The target is a bacterial tRNA-specific adenosine deaminase.

Target sequence: MNIEKDIFFMKQALREARQAYDEDEVPVGCVIVKDNKIIARGHNTIEKLQDPTAHAEILCIGAAAQYLENWRLVDTVLYCTLEPCLMCAGAIQQARVRRIVWAAPDLRLGAGGSWINVFTEKHPFHRVECFSGICREESEQLMKQFFIEKRKEKREK

Starting binder sequence: MDKEELYKNITEEDAREALERIEKEGGYPFDIEELNGLAMVAKFQGKPVTASNLVKVALEQLN

Computed backbone of the complex, before any changes:
């Protein structure tokens, strides 16, 4: 584990989050890494696709599986700018991701410890190593800016 | 943050060259914190930390 390396990959997830911002989506971004190489990237596209499951993590897992030609994402690290929700935490476990790193907590829906914690050692099939807080302030600022902008747009209409 | 903290994993000369070339060739400006992390990515890939290798690794990550 190396914090400078984690910072580099999280900043790439943040570039994905900024793309979501520019597309008028909640700015959450994700990259998946294997052998110190990004093999998949994605960002939130719920509004664009009208798909309630189109979270950054879900799209990224699907892309990584296509890249590897294997639904098992063995020895991968997933970087997400926001703590995964219950749905995404389940998908991460299903995909056999070795390690997840997130930037900002999701105090309301976070399944990595904020609301509930599904990454406990008692999972029947797979244990995911967790680390949090990498680039937390940058991610929180981007989220804050998005919702400030959405509020301004409502008032101007 | 001082120079010594910013250049933990790469020389100042290599950092300057890499940042210029990554932006020119990749179209994406990196900051020094990203470049320090990229140097670690290169090391973990078994590559010498040189400006040329950092550019190569950066372009690989940027797709």
């Amino acid at each position: 584990m190396n914090i400078e390396k984690d910072i580099f990959f999280m900043k790439q997830a943040l570039r994905e989050a900024r793309q979501a911002y520019d597309e008028d989506e909640v700015p959450v971004g994700c990259v998946i890494v294997k052998d110190n190489k990004i093999i998949a990237r994605g960002h939130n596209t719920i509004e664009k696709l009208q798909d309630p499951t189109a979270h950054a993590e879900i799209l990224c897992i699907g892309a990584a599986a296509q890249y590897l030609e294997n639904w098992r994402l063995v020895d991968t690290v997933l970087y997400c700018t926001l703590e995964p929700c219950l749905m995404c935490a389940g998908a991460i476990q299903q995909a056999r991701v070795r390690r997840i790193v997130w930037a900002a907590p999701d105090l309301r829906l976070g399944a990595g410890g904020s609301w509930i914690n599904v990454f406990t050692e008692k999972h029947p099939f797979h244990r995911v190593e967790c680390f949090s807080g990498i680039c937390r302030e940058e991610s929180e600022q981007l989220m804050k800016q998005f919702f400030i902008e959405k509020r301004k747009e409502k008032r101007e209409k | 943050m001082d120079k010594e903290e910013l250049y933990k994993n790469i020389t100042e000369e290599d950092a300057r060259e890499a940042l210029e070339r990554i932006e020119k060739e990749g179209g994406y400006p990196f900051d020094i914190e990203e470049l320090n992390g990229l140097a670690m990515v290169a090391k973990f890939q078994g590559k010498p930390v040189t400006a040329s290798n950092l550019v190569k690794v950066a372009l690989e990550q940027l797709n």

All structures and changes in binding described here are computed predictions, not measurements.

## Step 1: positions 28, 34 and 38

The binder takes phenylalanine in place of Tyr28, leucine in place of Glu34 and glutamine in place of Leu38. Loop residue Tyr28 only grazes target Arg15. On helix 3, Glu34 rests on target Lys11, hydrogen-bonds to Gln12 and forms a salt bridge with Arg15, while Leu38 lies against target Phe8. The variant scores far below its parent, the starting design, and has no reliable bound pose. Lost polar bonds or lost hydrophobic packing could be responsible.

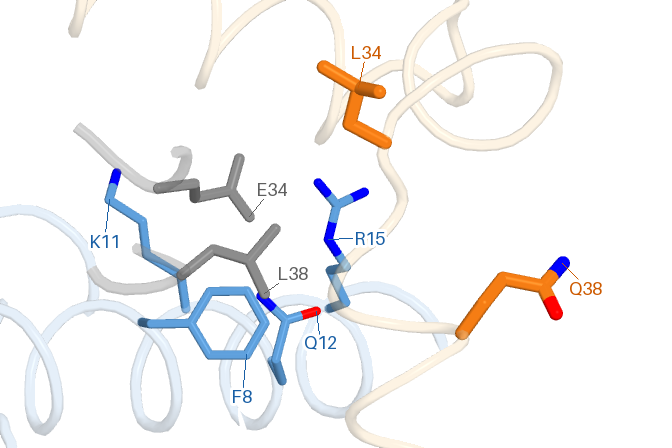
Leucine in place of Glu34 and glutamine in place of Leu38, overlaid on the parent's pose, with old side chains gray, new ones orange and target Phe8, Lys11, Gln12 and Arg15 blue. These views use one predicted model apiece and draw its polar contacts as dashes; only those that persist from model to model count as bonds in the text.

## Step 2: position 61

Helix 4 receives alanine in place of Gln61. The glutamine touches target Phe8 and hydrogen-bonds to the backbone of target Asn36 and Ile38, while its own backbone bonds to target Arg41. This is a far poorer predicted binder than the parent. No dependable complex emerges, suggesting that this parent relies on the glutamine's side-chain bonds.

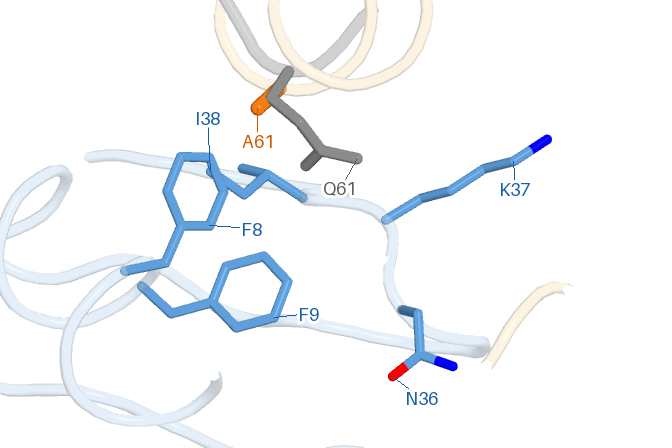
Alanine in place of Gln61, with target Phe8, Asn36 and Ile38.

## Step 3: position 44

The swap is glutamate in place of Phe44, a helix 3 residue lying against target Asn2 and Lys5. The variant scores above the parent and replaces it. Glu44 keeps the packing against target Lys5, adds a salt bridge to it and hydrogen-bonds to target Asn36. An acid probably suits this polar, positive patch better than a phenyl ring does. Meanwhile, binder Val41 trades target Phe8 and Phe9 for Asn36, and binder Glu33 leaves target Ile7.

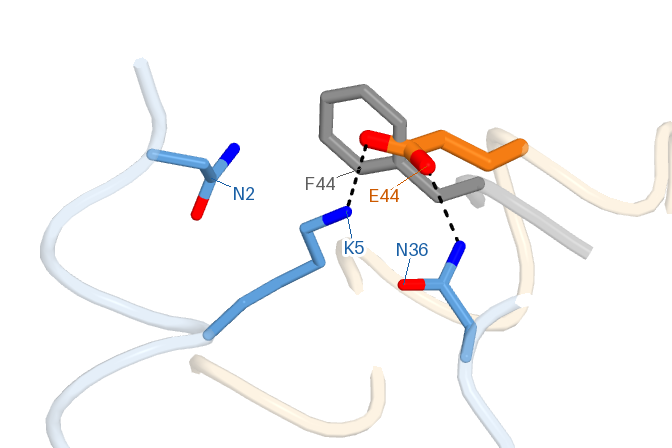
Glutamate in place of Phe44, with target Asn2, Lys5 and Asn36.

## Step 4: positions 30, 41 and 61

This step combines leucine in place of Phe30, threonine in place of Val41 and asparagine in place of Gln61. Loop residue Phe30 covers target Phe8 and Arg15, Val41 on helix 3 meets target Lys5 and Asn36, and Gln61 bonds to the target backbone. The result is a far poorer predicted binder, with no trustworthy pose. Reduced hydrophobic surface and a shorter reach at position 61 may both contribute.

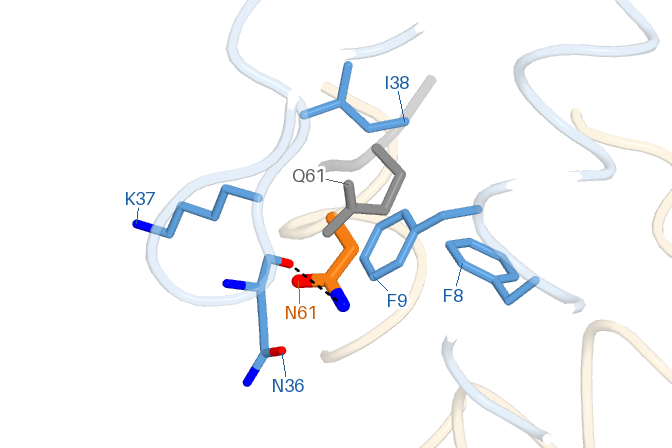
Asparagine in place of Gln61, with target Phe8, Asn36 and Ile38.

## Step 5: positions 30, 41 and 44

The swaps are glutamine in place of Phe30, tyrosine in place of Val41 and glutamine in place of Glu44. Phe30 contacts target Phe8 and Arg15, and the others contact target Lys5 and Asn36. The variant scores far below the parent and cannot be placed reliably. Losing a ring, adding bulk and removing a charge are all plausible causes.

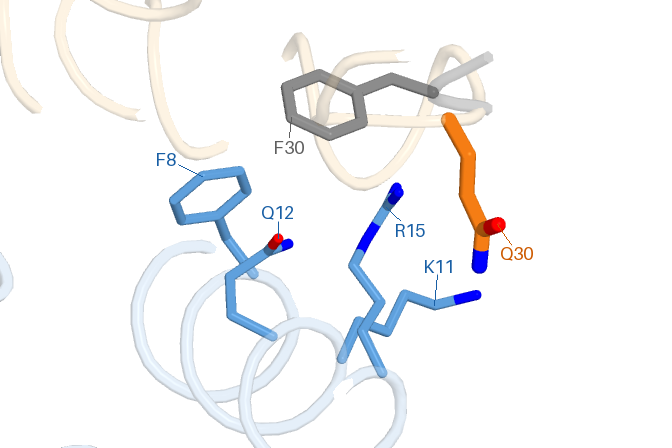
Glutamine in place of Phe30, overlaid on the parent's pose, with target Phe8, Lys11, Gln12 and Arg15.

## Step 6: position 38

The binder carries tyrosine in place of Leu38, which sits against target Phe8. It is a far poorer predicted binder than the parent. Its pose is unresolved, but the larger, more rigid side chain may not fit where leucine does.

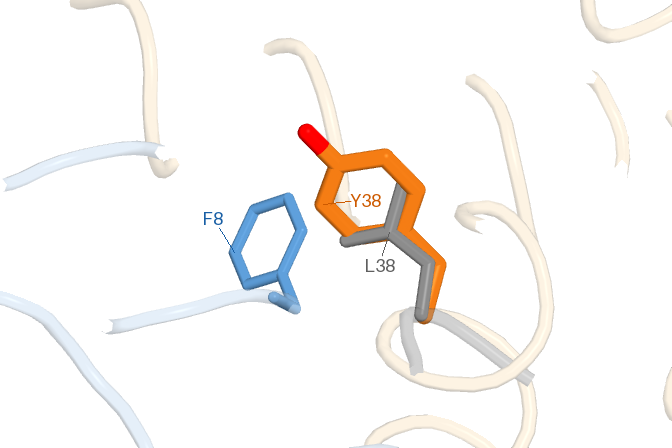
Tyrosine in place of Leu38, overlaid on the parent's pose, with target Phe8.

## Step 7: position 34

This step puts tyrosine in place of Glu34, which touches target Phe8 and Lys11 and bonds to Gln12 and Arg15. The variant scores about level with the parent, which is retained. Tyr34 lies across target Phe8, Lys11 and Gln12 without the glutamate's polar bonds. In the binder's loop, Gly26 takes over Pro29's backbone bond to target Arg15, Tyr28 meets target Leu14 and Arg18, and Phe30 leaves target Phe8. The new packing may offset the losses.

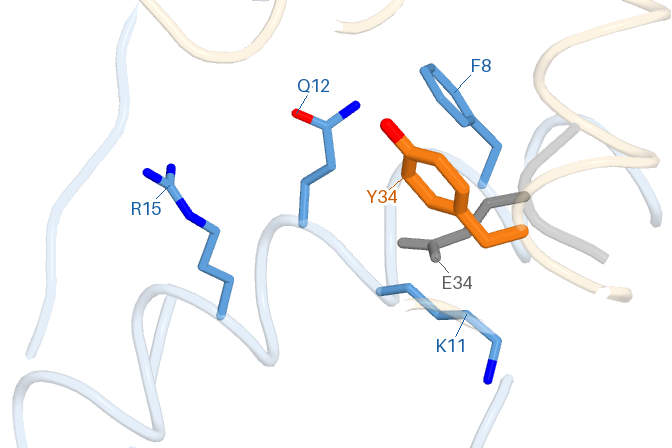
Tyrosine in place of Glu34, with target Phe8, Lys11, Gln12 and Arg15.

## Step 8: position 31

The binder's loop receives tryptophan in place of Asp31, a salt-bridge partner of target Lys11. This design scores far below the parent and yields no credible complex. A bulky neutral ring probably cannot substitute for a small acid paired with the lysine.

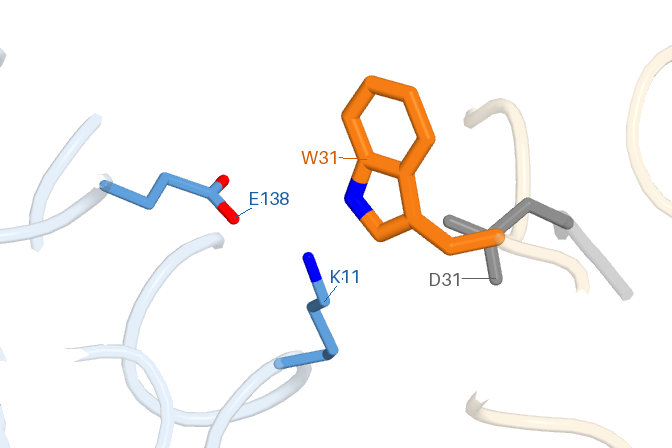
Tryptophan in place of Asp31, with target Lys11 and Glu138.

## Step 9: position 61

Alanine in place of Gln61 returns, now in the parent carrying Glu44. The glutamine still touches target Phe8 and bonds to Asn36, Ile38 and Arg41. The variant is a far better predicted binder and becomes the parent. Ala61 rests on target Phe8 and makes a backbone-to-backbone hydrogen bond with target Ile38. Binder Lys8 and Met40 gain contact with target Glu4, and binder Leu62 with target Gln12, although binder Pro29 loses its bond to target Arg15.

The small side chain may let helix 4 settle against the target strand. Only position 44 distinguishes this variant from that of step 2, so the benefit depends on context. Perhaps Glu44 anchors the binder well enough to make the glutamine's bonds dispensable.

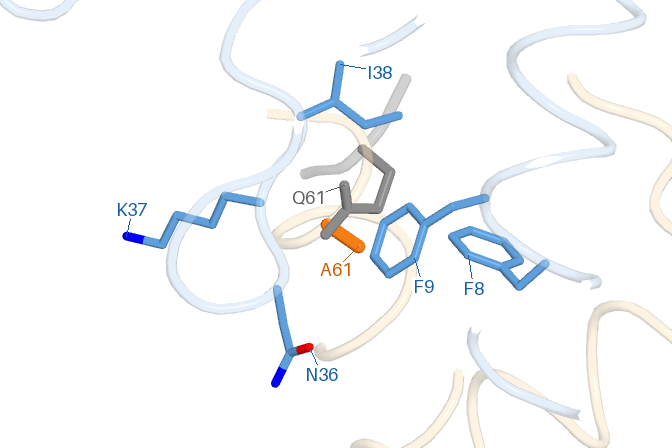
Alanine in place of Gln61, with target Phe8, Asn36 and Ile38.

## Step 10: positions 8, 34 and 38

The binder takes leucine in place of Lys8, arginine in place of Glu34 and proline in place of Leu38. Lys8, on helix 1, pairs with target Glu4, Glu34 pairs with target Arg15, and Leu38 touches target Phe8. The combination scores far below the parent, with no settled pose. Proline may distort helix 3, arginine may repel the target's basic residues, and leucine cannot form a salt bridge.

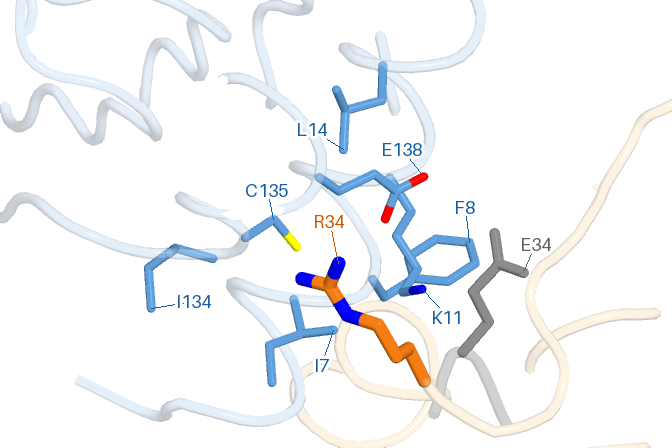
Arginine in place of Glu34, overlaid on the parent's pose, with target residues including Phe8, Lys11 and Glu138.

## Step 11: position 41

The swap is glutamine in place of Val41, which nestles against target Lys5 and Asn36. It gives a far poorer predicted binder, whose placement is uncertain. The site may need a compact, nonpolar side chain, a reading consistent with the threonine and tyrosine variants, though those carry other swaps.

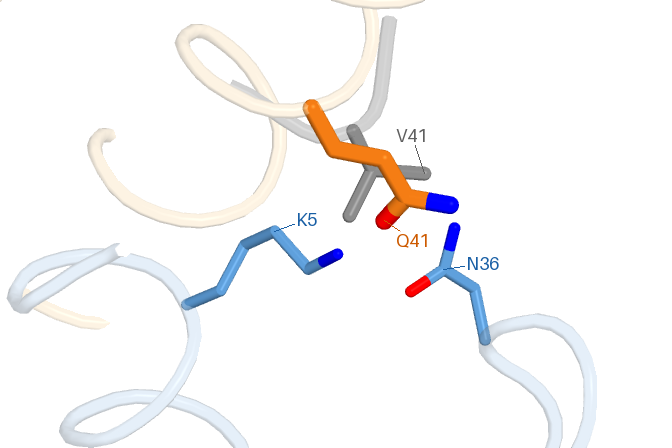
Glutamine in place of Val41, overlaid on the parent's pose, with target Lys5 and Asn36.

## Step 12: position 38

Alanine in place of Leu38 shortens a side chain that contacts target Phe8. The variant scores far below the parent and lacks a reliable pose. Since both alanine and tyrosine fare badly as lone swaps, the site appears to need a hydrophobic group of about leucine's size and shape.

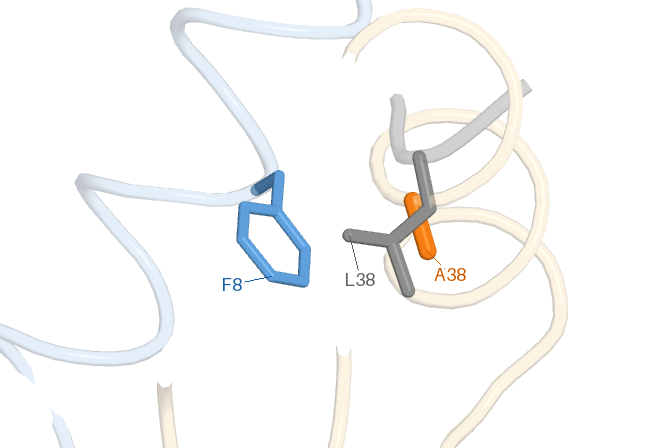
Alanine in place of Leu38, with target Phe8.

## Step 13: positions 30, 31 and 61

This step brings arginine in place of Phe30, glutamine in place of Asp31 and methionine in place of Ala61. Phe30 covers target Phe8 and Arg15, Asp31 pairs with target Lys11, and Ala61 meets target Phe8 and Ile38. The design is a far poorer predicted binder. Arg30 makes no lasting contact, and Gln31 holds target Lys11 by a hydrogen bond instead of a salt bridge. Met61 keeps alanine's contacts and adds target Phe9 and Asn36. The loop's losses may dominate, but binder Lys8, Val41 and Glu44 also lose contacts, and no swap is isolated.

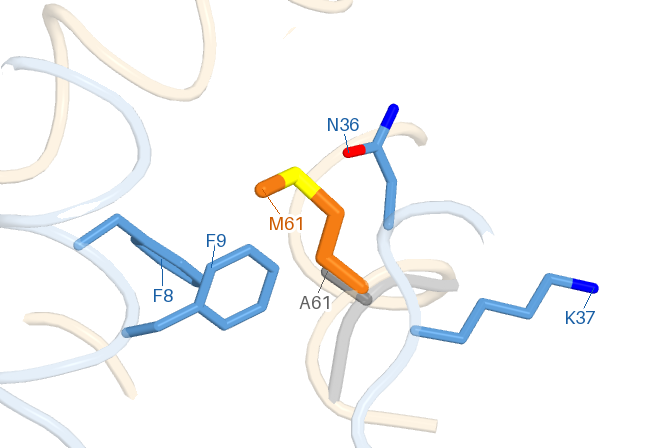
Methionine in place of Ala61, with target Phe8, Phe9, Asn36 and Lys37.

## Step 14: positions 29, 36 and 40

The binder receives aspartate in place of Pro29, isoleucine in place of its own Asn36 and valine in place of Met40. Loop residue Pro29 skims target Arg15. On helix 3, Asn36 skims target Glu4, and Met40 lies against target Asn2, Glu4 and Lys5. The variant scores above the parent, and all three swaps carry forward.

Ile36 rests on target Glu4, Val40 retains target Asn2 and Lys5, and Asp29 remains peripheral. Target Glu4 loses its salt bridge with binder Lys8 but bonds to the backbone of binder Met1, while target Gln12 exchanges binder Leu62 for Phe30. Snugger nonpolar packing near the start of the target helix may explain the gain, though the credit belongs to the set.

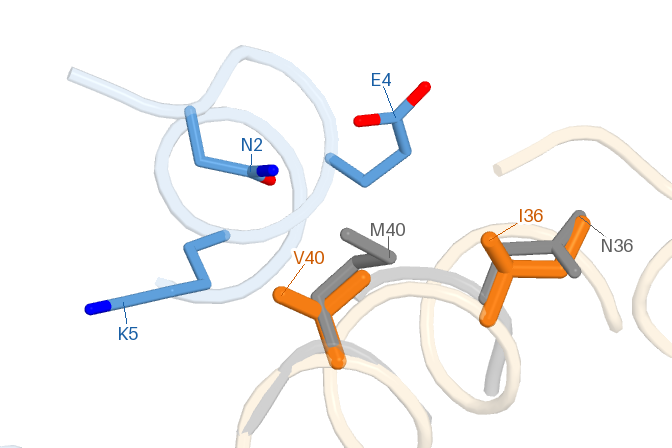
Valine in place of Met40 and isoleucine in place of binder Asn36, with target Asn2, Glu4 and Lys5.

## Step 15: positions 30, 36 and 62

The swaps are arginine in place of Phe30, glutamine in place of Ile36 and tyrosine in place of Leu62. Phe30 touches target Phe8, Gln12 and Arg15, Ile36 touches target Glu4, and the backbone of Leu62, on helix 4, bonds to target Arg41. The result is a far poorer predicted binder without a dependable pose. Each variant lacking Phe30 fares badly, which implicates the ring, but each has other swaps too.

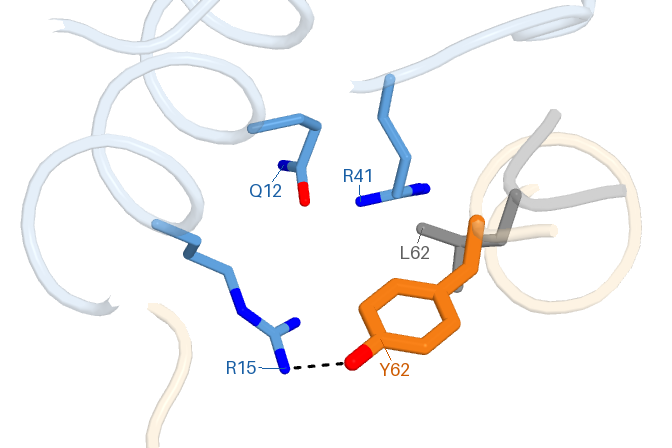
Tyrosine in place of Leu62, with target Gln12, Arg15 and Arg41.

## Step 16: position 33

Helix 3 takes aspartate in place of Glu33, which lies along target Lys11 and forms a salt bridge with it. The variant scores about the same as the parent and is not kept. The shorter Asp33 scarcely reaches target Ile7 and Lys11. This bridge seems dispensable, perhaps because binder Asp31 also pairs with the lysine.

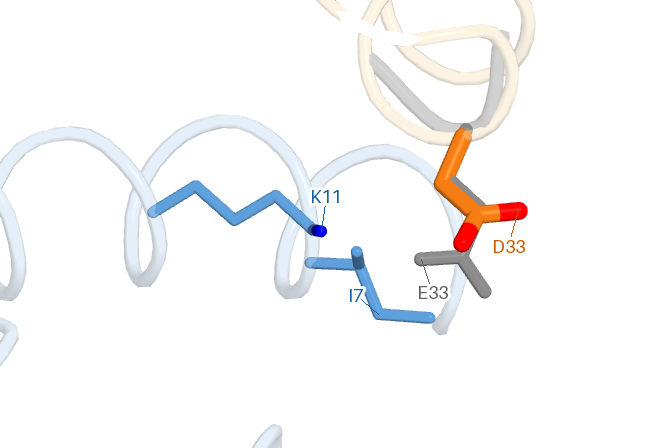
Aspartate in place of Glu33, with target Ile7 and Lys11.

## Step 17: position 34

This step puts phenylalanine in place of Glu34, which engages target Phe8, Lys11, Gln12 and Arg15. The design scores far below the parent, and no reliable complex is modelled. Tyrosine's hydroxyl may suit these polar surroundings better than a bare ring, but step 7 uses a different parent, and the contacts do not settle the matter.

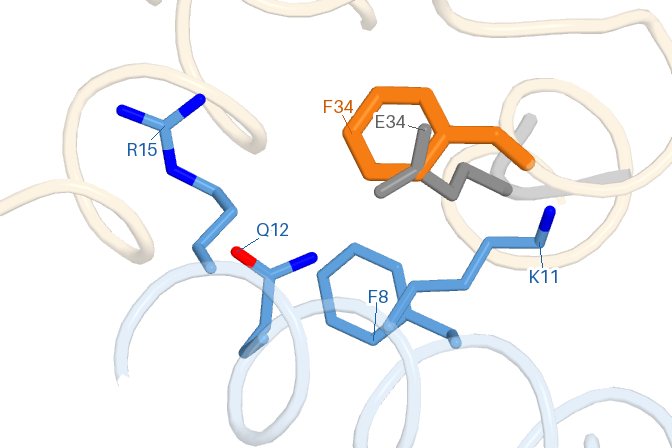
Phenylalanine in place of Glu34, with target Phe8, Lys11, Gln12 and Arg15.

## Step 18: positions 34, 38 and 44

The binder carries arginine in place of Glu34, valine in place of Leu38 and arginine in place of Glu44. The glutamates pair with target Arg15 and Lys5, respectively, and Leu38 contacts target Phe8. This is a far poorer predicted binder, with no clear pose. The reversed charges probably repel the basic target helix, and valine may be too short, but these effects cannot be separated.

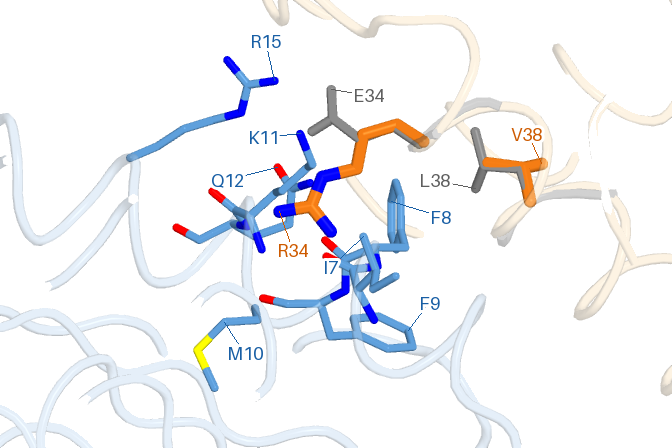
Arginine in place of Glu34 and valine in place of Leu38, overlaid on the parent's pose, with target residues including Phe8, Lys11, Gln12 and Arg15.

## What the predictions favor

The best design comes from step 14 and is a far better predicted binder than the start, differing by Asp29, Ile36, Val40, Glu44 and Ala61.

Final binder sequence: MDKEELYKNITEEDAREALERIEKEGGYDFDIEELIGLAVVAKEQGKPVTASNLVKVALEALN

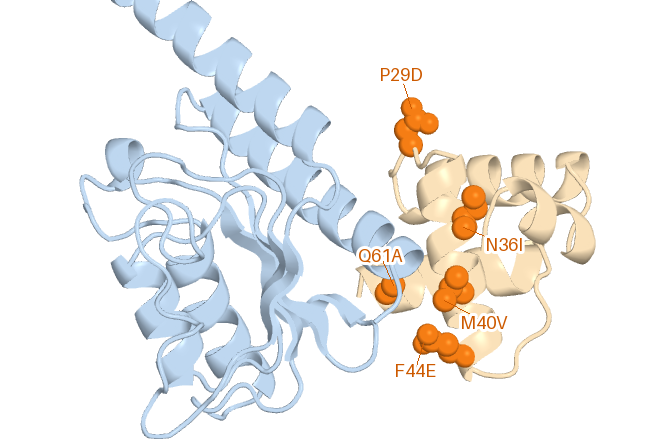
The final complex, with the target pale blue, the binder pale orange and side chains that differ from the start as orange spheres.

The predictions favor hydrophobic cover for target Phe8, flanked by acids facing the basic residues of the same helix. Binder Leu38 and Phe30 supply that cover, with firmer evidence for the leucine. Binder Asp31, Glu34 and Glu44 pair with target Lys11, Arg15 and Lys5, respectively. Position 33 tolerates a shorter acid, and position 34 accepts tyrosine in one parent.

Elsewhere, compact nonpolar side chains are favored: valine at binder position 41, and Ile36 with Val40, as introduced alongside Asp29. Alanine at position 61 suits the site beside target Phe8 and Ile38 when position 44 is glutamate, but not when it is phenylalanine.

The predictions argue against resizing binder Leu38, placing a longer polar residue at position 41, or using tryptophan at 31 or phenylalanine at 34. On the weaker evidence of combined swaps, they also disfavor arginine at positions 30, 34 and 44, opposite the target's positive charges.